Target, a TIGR02436 family protein from Dialister: MDTNQTVAKKSKQFAIHVMKLVEHLRKNKRPYFIIDQVGRSGTSIGANVMEAEHAITQKEFLQKMYIAYKESNETLYWLELLFESGYVAPEGYQRLYTECNEIEKMLSAITKTMAEKIKRSGAL

Starting design, a 91-residue minibinder: MLKVFEEFEEYKKAKKLLIELGYTSEEANKMVKKVFKKYEDAFDWAAKNASDPEFDKKHDKKVKKAEKKLDKFLDYLKKEVKKKKKKKKKK

The two are predicted to dock like this:
Amino acid sequence: MDTNQTVAKKSKQFAIHVMKLVEHLRKNKRPYFIIDQVGRSGTSIGANVMEAEHAITQKEFLQKMYIAYKESNETLYWLELLFESGYVAPEGYQRLYTECNEIEKMLSAITKTMAEKIKRSGAL
Amino acid sequence: MLKVFEEFEEYKKAKKLLIELGYTSEEANKMVKKVFKKYEDAFDWAAKNASDPEFDKKHDKKVKKAEKKLDKFLDYLKKEVKKKKKKKKKK
Repeated sequence: MDTNQTVAKKSKQFAIHVMKLVEHLRKNKRPYFIIDQVGRSGTSIGANVMEAEHAITQKEFLQKMYIAYKESNETLYWLELLFESGYVAPEGYQRLYTECNEIEKMLSAITKTMAEKIKRSGAL
Repeated sequence: MLKVFEEFEEYKKAKKLLIELGYTSEEANKMVKKVFKKYEDAFDWAAKNASDPEFDKKHDKKVKKAEKKLDKFLDYLKKEVKKKKKKKKKK
């Protein structure tokens, strides 16, 4: 299986779920600024994975994957904050958090492995 | 397969050695990608096992196996090229 397509597919699917979360939060008139934050960070994961897929250099690839990784961690933070503030029910929170965490671990593995490969080749 | 692998020195070296052995560029790419698939297997494992309490340890082990396979493949190719050069000089 092509790993880059797997993380791209998962992050795109997650982005769609984030869009539905945003719709839910807007319908319940939750604070606009946090809706914007989780919407931005949650959909940015897949956008940066897509940019990495088209990277020309090892450095650019790692840069974009690392940004996706950071966005996934930021999204986990917003999901926790939404849950702890009572804006998302436990079941919905658990599903979104689990999905995002899986993506975060995959991005962690990719970035760690690629950084080591680049370091060993002297390209960093 | 991650496109960036094609930019790594090990990938380029393996492909160059295979072409020197008589393979086409397309054949060489296919063979080198198959070796690099071991890294993709480690990433696929990461996606499927995000909740494993020994995640870091197990993933590091899988990456080590991928590194070893690549190193052995490169060593094998270097030896085969040396054999071919010796045959050419005896002609």

The site is a mostly helical surface where the target's nonpolar Phe61, Met106, Ala109, Ile110 and Met114 lie among polar residues, including Gln58, Lys105, Lys112, Lys117 and Arg120. Every structure and effect described here is computed, with nothing measured in the laboratory.

Problem: Trial 1 makes the replacements K37L, A46E and A50S. In binder helix 3, Lys37 has no lasting target contact and Ala46 grazes target Lys105 and Ala109, while Ala50 in the following loop rests on target Glu102 and Lys105. What happens?

Solution: The variant greatly underperforms the starting design in silico and cannot be placed reliably on the target. Larger, more polar groups may fit poorly where the alanines sit.

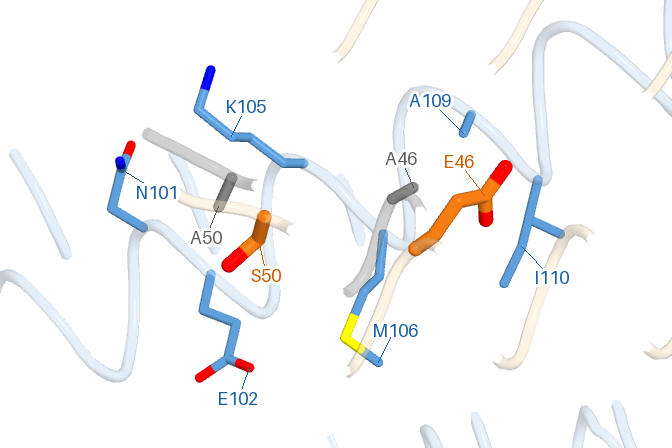
A50S and A46E near target Glu102, Lys105 and Ala109, with old side chains gray, new ones orange and target residues blue. Throughout, dashed lines are the polar contacts of just the one model drawn; some don't hold up in repeat predictions, and the text doesn't count them.

Problem: Trial 2 pairs V4M in helix 1 with F8Q just beyond it. Val4 touches target Gln58, Phe61 and Met114, and Phe8 touches target Gln58, Met114 and Lys117. How does the pair fare?

Solution: It underperforms the parent sequence, meaning the best design so far, and its placement is uncertain. Polar glutamine may cover target Met114 poorly, though the longer methionine could also be responsible.

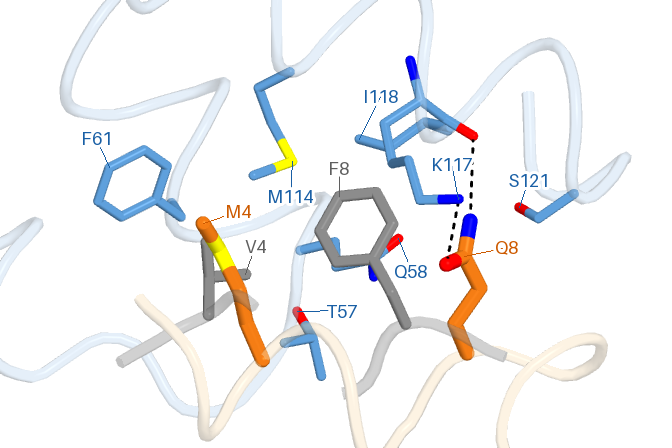
F8Q and V4M beside target Gln58, Phe61 and Met114.

Problem: Trial 3 combines E7D, F8L and D44A. Glu7 in helix 1 hydrogen-bonds through its backbone to target Gln58, Phe8 lies against target Gln58, Met114 and Lys117, and Asp44 in helix 3 brushes target Met106. What follows?

Solution: This variant outperforms the parent sequence in silico and replaces it. Leu8 rests on target Lys117, while Asp7 and Ala44 only skim target Gln58 and Thr3, respectively. These sparse contacts do not explain the gain.

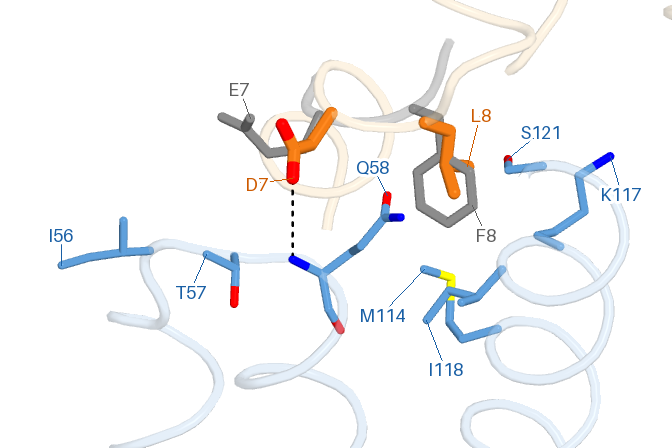
F8L and E7D near target Gln58, Met114 and Lys117.

Problem: Binder Phe43, in helix 3, nestles against target Thr3, Ile110 and Thr113. What does F43R do in trial 4?

Solution: It underperforms by a wide margin, and no dependable complex emerges. The ring probably supplies nonpolar packing that a flexible, charged arginine cannot.

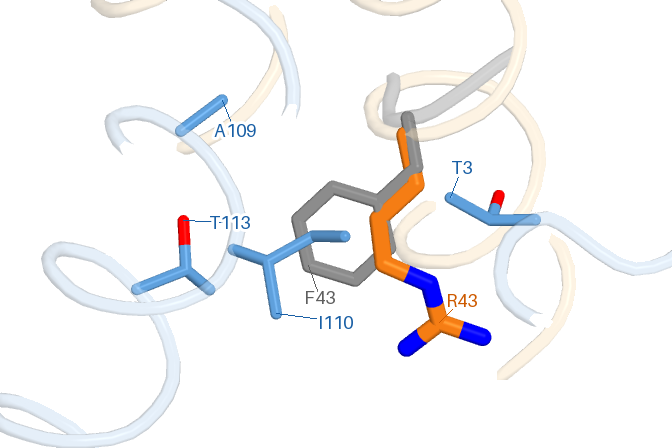
F43R laid onto the parent's pose, with target Thr3, Ile110 and Thr113.

Problem: Trial 5 reverses a charge with E26K, at a helix 3 position lacking any consistent target contact. Does it matter?

Solution: The variant roughly matches the parent sequence, which is retained. Lys26 also stays clear of the target, so its charge likely has little influence.

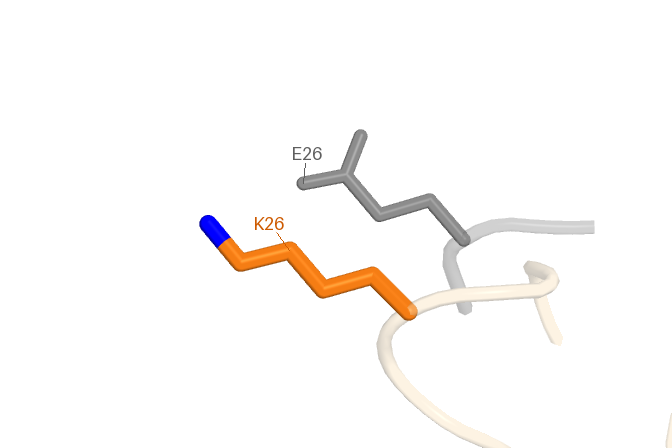
E26K, with no target residue near enough to draw.

Problem: Trial 6 introduces E9G in helix 2 and E67N in helix 4. Glu9 leans on target Ser121, and Glu67 forms a salt bridge with target Arg120. What is the effect?

Solution: The pair outperforms the parent sequence in silico and is carried forward. The Gly9 backbone hydrogen-bonds to target Ser121, while Asn67 hydrogen-bonds to target Glu116 and Lys117 and lies against Arg120. Binder Leu8 gains contact with target Gln58 and Ile118, though binder Tyr39 leaves target Thr113. Shorter residues may allow a closer approach, but neither replacement can be credited alone.

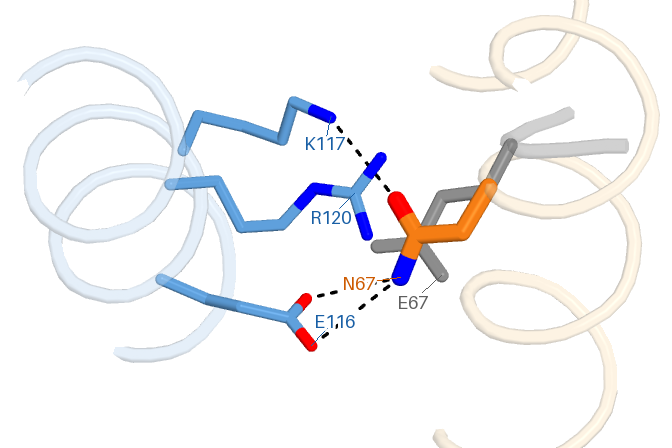
E67N with target Glu116, Lys117 and Arg120.

Problem: Trial 7 makes A50K alone, where the binder's loop alanine meets target Glu102 and Lys105. How does lysine do?

Solution: It underperforms heavily, leaving the binder without a reliable position. Although lysine could in principle pair with target Glu102, it may be too long for the space or be repelled by target Lys105.

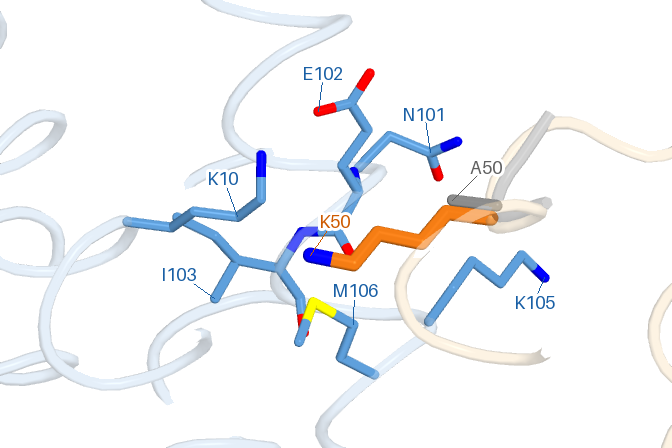
A50K laid onto the parent's pose, near target Glu102, Lys105 and Met106.

Problem: Trial 8 brings together L2E, F43E and A46S. Leu2, in the opening loop, touches target Asn4; Phe43 covers target Thr3, Ala109, Ile110 and Thr113; and Ala46 grazes target Met106 and Ala109. What results?

Solution: In silico the trio greatly underperforms, with no trustworthy pose. As with F43R, burying a charge at position 43 is a plausible cause, though the other replacements may contribute.

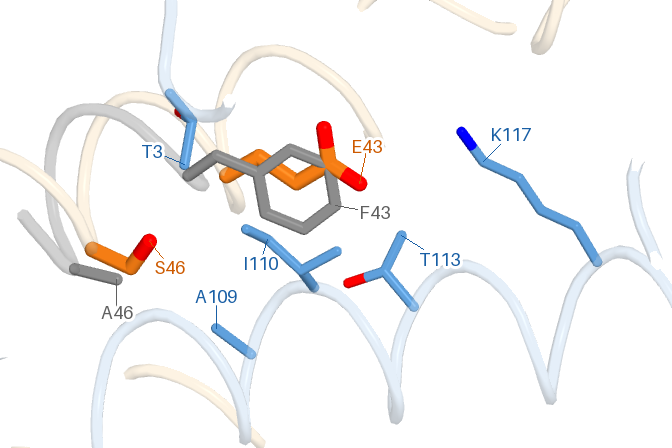
F43E and A46S among target Thr3, Ala109, Ile110 and Thr113.

Problem: Trial 9 makes L2H and F55Q. Leu2 contacts target Asn4, and Phe55 in helix 4 lies along target Lys105. How do polar residues compare?

Solution: They underperform severely, and the predicted arrangement is uncertain. Lost nonpolar packing, such as a ring against the lysine's hydrocarbon stem, may be the reason.

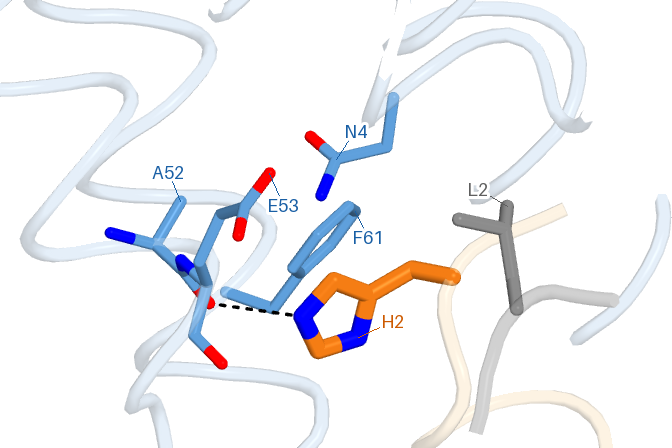
L2H near target Asn4, Glu53 and Phe61.

Problem: Binder Asn67 hydrogen-bonds to target Glu116 and Lys117 and touches Arg120. What comes of N67D in trial 10?

Solution: It performs about level with the parent sequence, so Asn67 stays. Aspartate forms salt bridges with target Lys117 and Arg120, while binder Leu8 loses target Gln58. Apparently a short polar residue serves here whether neutral or acidic.

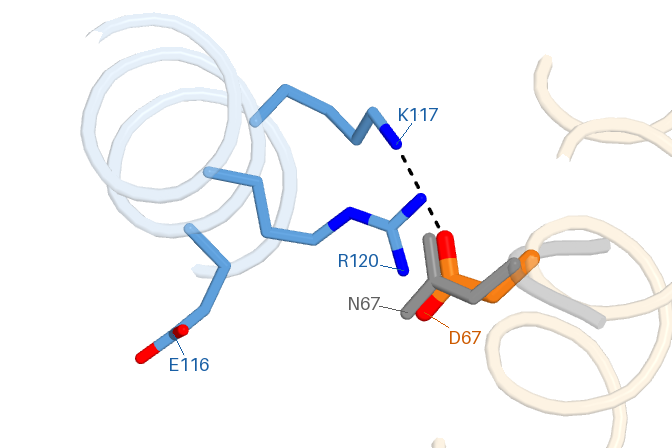
N67D beside target Glu116, Lys117 and Arg120.

Problem: Trial 11 combines K13F, A44D and H59Y. Lys13 in helix 2 has no stable target partner, Ala44 skims target Thr3, and His59 in helix 4 sits on target Ala109. Where does this lead?

Solution: The combination outperforms in silico and becomes the parent sequence. Tyr59 still covers target Ala109 and now hydrogen-bonds to its backbone and to target Thr113. Phe13 reaches target Leu124, the restored Asp44 settles on target Thr3, and binder Phe43 trades target Ala109 for Met114. Tyrosine's longer reach may help, but its share is not isolated.

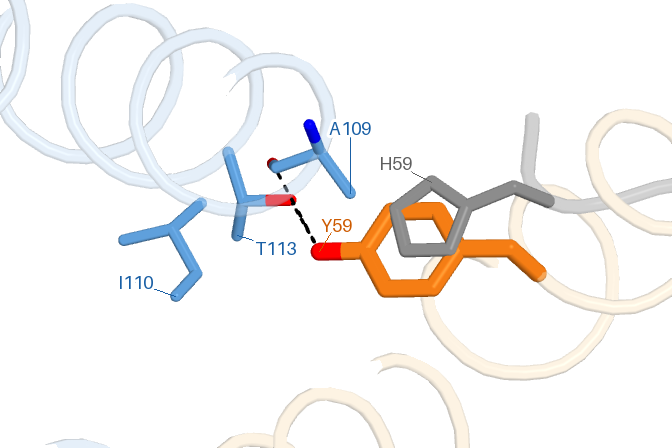
H59Y against target Ala109, Ile110 and Thr113.

Problem: Trial 12 applies Y39F, D44I and N67F. Tyr39, in helix 3, and Asn67 both hydrogen-bond to target Lys117, while Asp44 rests on target Thr3. How do nonpolar replacements fare?

Solution: They underperform by a large margin. The binder shifts, with Phe39 on target Thr113, Ile44 just reaching target Met1, and Phe67 against target Glu116, Lys117 and Arg120. Hydrogen bonds to target Gln58 and Ser121 also disappear. Depriving target Lys117 of polar partners is likely part of the cost.

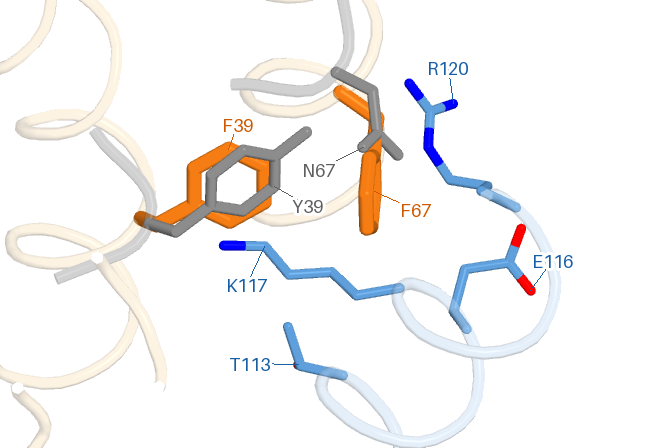
N67F and Y39F around target Thr113, Lys117 and Arg120.

Problem: Trial 13 restores starting residues through G9E and Y59H. Gly9 hydrogen-bonds to target Ser121, and Tyr59 to target Ala109 and Thr113. What does reverting do?

Solution: The variant greatly underperforms the parent sequence in silico. Glu9 and His59 still touch target Ser121 and Ala109, respectively, but those hydrogen bonds vanish, and binder Phe43 loses target Met114. This suggests that Gly9, Tyr59 or both support the fit.

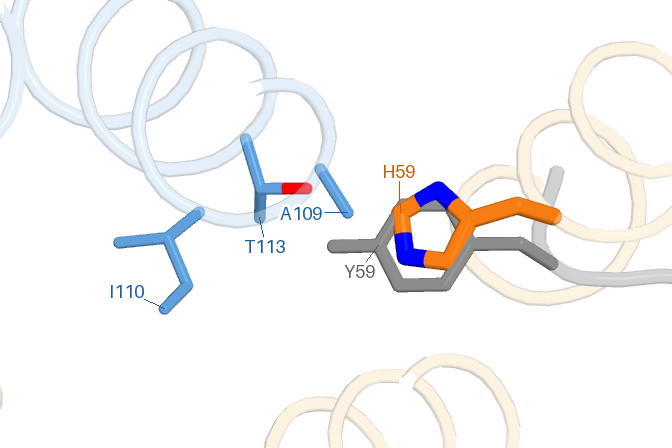
Y59H with target Ala109, Ile110 and Thr113.

Problem: Trial 14 adds aromatic rings through A46W and S51Y. Ala46 lightly contacts target Met106, and the loop residue Ser51 brushes target Glu102. What happens?

Solution: The pair underperforms sharply and yields no credible placement. Crowding is a reasonable guess, since a small residue near the target does not always have room to grow.

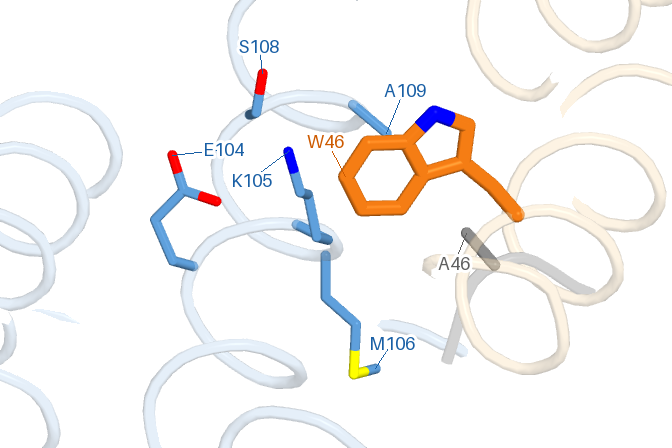
A46W near target Lys105, Met106 and Ala109.

Problem: Binder Ala47, in helix 3, touches target Thr6 and hydrogen-bonds through its backbone to target Lys10. What does A47S change in trial 15?

Solution: The result is essentially a tie in silico, and alanine is kept. Serine preserves both contacts, presumably because it is similarly small and the hydrogen bond needs only the backbone.

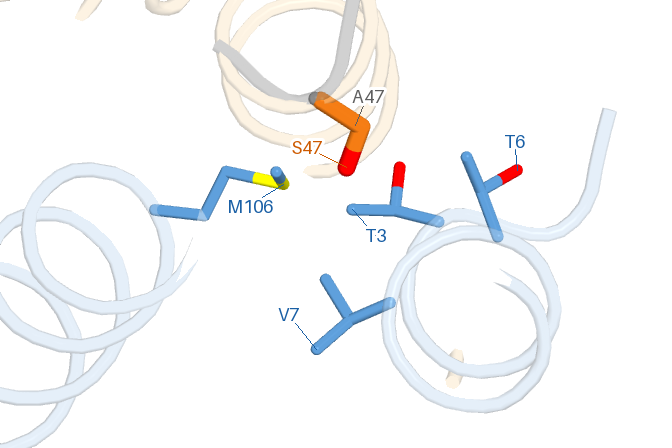
A47S beside target Thr3, Thr6, Val7 and Met106.

Problem: Trial 16 makes G9T and Y39E. Gly9 hydrogen-bonds to target Ser121, while Tyr39 lies along target Lys117 and hydrogen-bonds to it. How does this pair compare?

Solution: It greatly underperforms, even though Glu39 forms a salt bridge with target Lys117 and Thr9 keeps the backbone bond. Elsewhere, binder Asp7, Glu10 and Phe43 lose contacts with target Thr57, Ser121 and Met114, respectively. Added bulk at position 9 or the missing ring at 39 may disturb the wider fit.

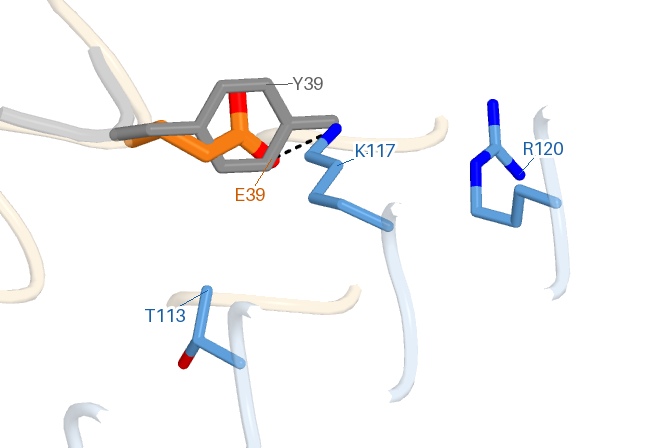
Y39E near target Thr113, Lys117 and Arg120.

Problem: Trial 17 combines V4F, E40T and Y59H. Val4 contacts target Gln58, Phe61 and Met114, Glu40 in helix 3 grazes target Thr3, and Tyr59 hydrogen-bonds to target Ala109 and Thr113. What is the net effect?

Solution: The variant underperforms the parent sequence. Phe4 spreads over target Ala55, Thr57, Gln58 and Phe61, Thr40 finds no regular partner, and His59 merely rests on target Ala109. Losing the tyrosine's hydrogen bonds is a suspect shared with trial 13, although neither trial isolates it.

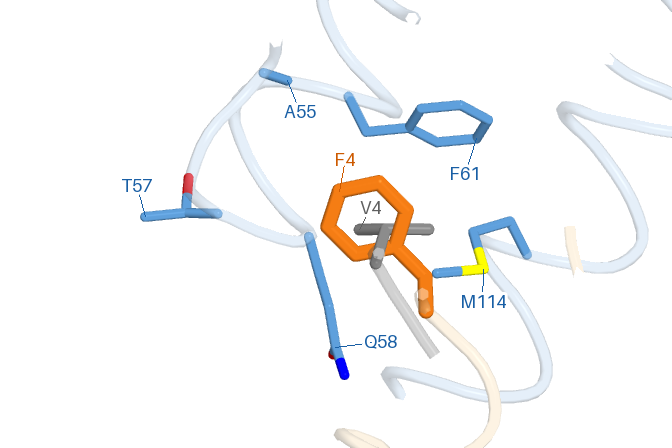
V4F among target Ala55, Thr57, Gln58 and Phe61.

Problem: Binder Asp56, in helix 4, makes no sustained contact with the target. What does D56F do in trial 18?

Solution: This single replacement outperforms the parent sequence in silico and is adopted. Phe56 lies against target Lys105 and Ser108, probably extending the interface by covering the lysine's nonpolar stem. Elsewhere, binder Ala50 gains target Met106, while binder Leu8 loses target Met114.

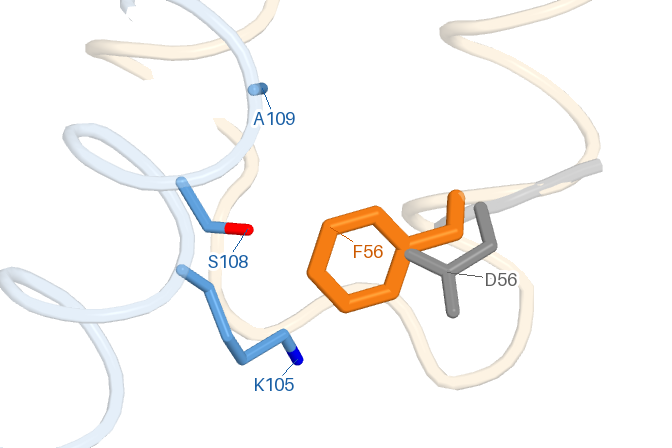
D56F with target Lys105, Ser108 and Ala109.

Problem: Trial 19 makes V4W, D7V and S51N. Val4 now touches target Ala55, Thr57 and Phe61; Asp7 contacts target Thr57 and hydrogen-bonds to the target's Gln58 backbone; and Ser51 skims target Glu102. What follows?

Solution: The variant underperforms by a wide margin. Trp4 reaches a broad patch including target Val7, Phe61, Met65 and Ile110, while Asn51 still only brushes target Glu102. Val7 touches target Ile56, Thr57 and Gln58 without the hydrogen bond, and binder Leu8 loses target Ile118. The large ring may displace its neighbours, or the lost bond may outweigh the new packing.

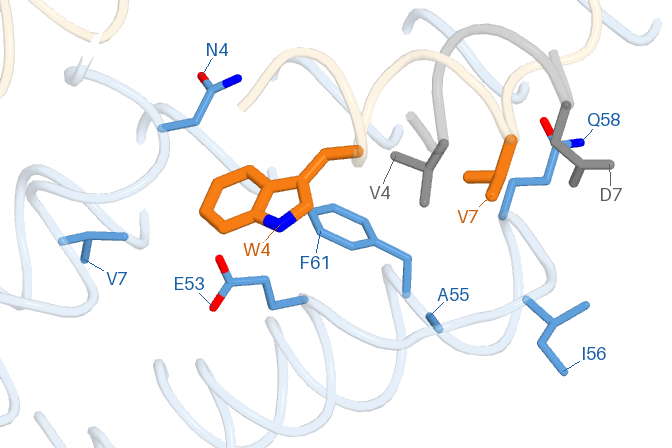
V4W and D7V near target Val7, Ile56, Gln58 and Phe61.

The best design overall comes from trial 18. It carries E7D, F8L, E9G, K13F, D56F, H59Y and E67N, greatly outperforms the starting design in silico, and has a confidently predicted interface.

Final sequence: MLKVFEDLGEYKFAKKLLIELGYTSEEANKMVKKVFKKYEDAFDWAAKNASDPEFFKKYDKKVKKANKKLDKFLDYLKKEVKKKKKKKKKK

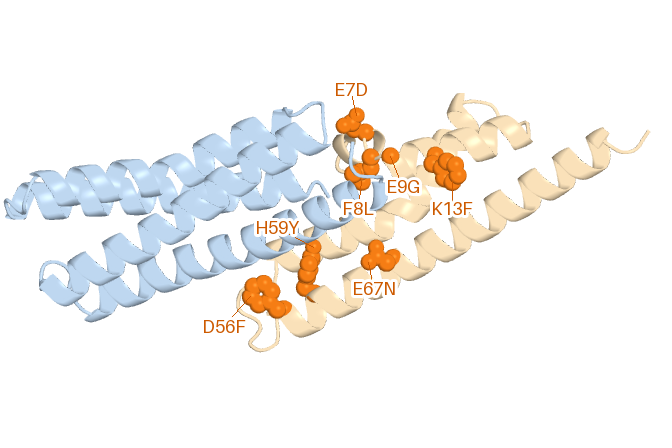
The whole final complex, with the target pale blue, the binder pale orange and side chains that differ from the start as orange spheres.

For this target, the predictions favor aromatic side chains along the stretch from target Lys105 to Lys117. The clearest cases, each tested alone, are binder Phe43 over target Ile110 and Thr113 and binder Phe56 against target Lys105 and Ser108. Combined replacements also support binder Phe55, along with Tyr39 and Tyr59, which offer both packing and hydrogen bonds. Around target Lys117 and Arg120, the modelled partners are polar or acidic: binder Glu10, Asp71, and asparagine or aspartate at 67. Binder Asp60 similarly pairs with target Lys112.

Toward the edges, the predictions favor modest size, with binder Val4, Asp7, Leu8 and Gly9 at one end and Ala46, Ala50 and alanine or serine at 47 at the other. They argue against a charge at 43 or lysine at 50 and, less directly, against bulky rings at 4 and 46 or trading hydrogen-bonding side chains for purely nonpolar ones.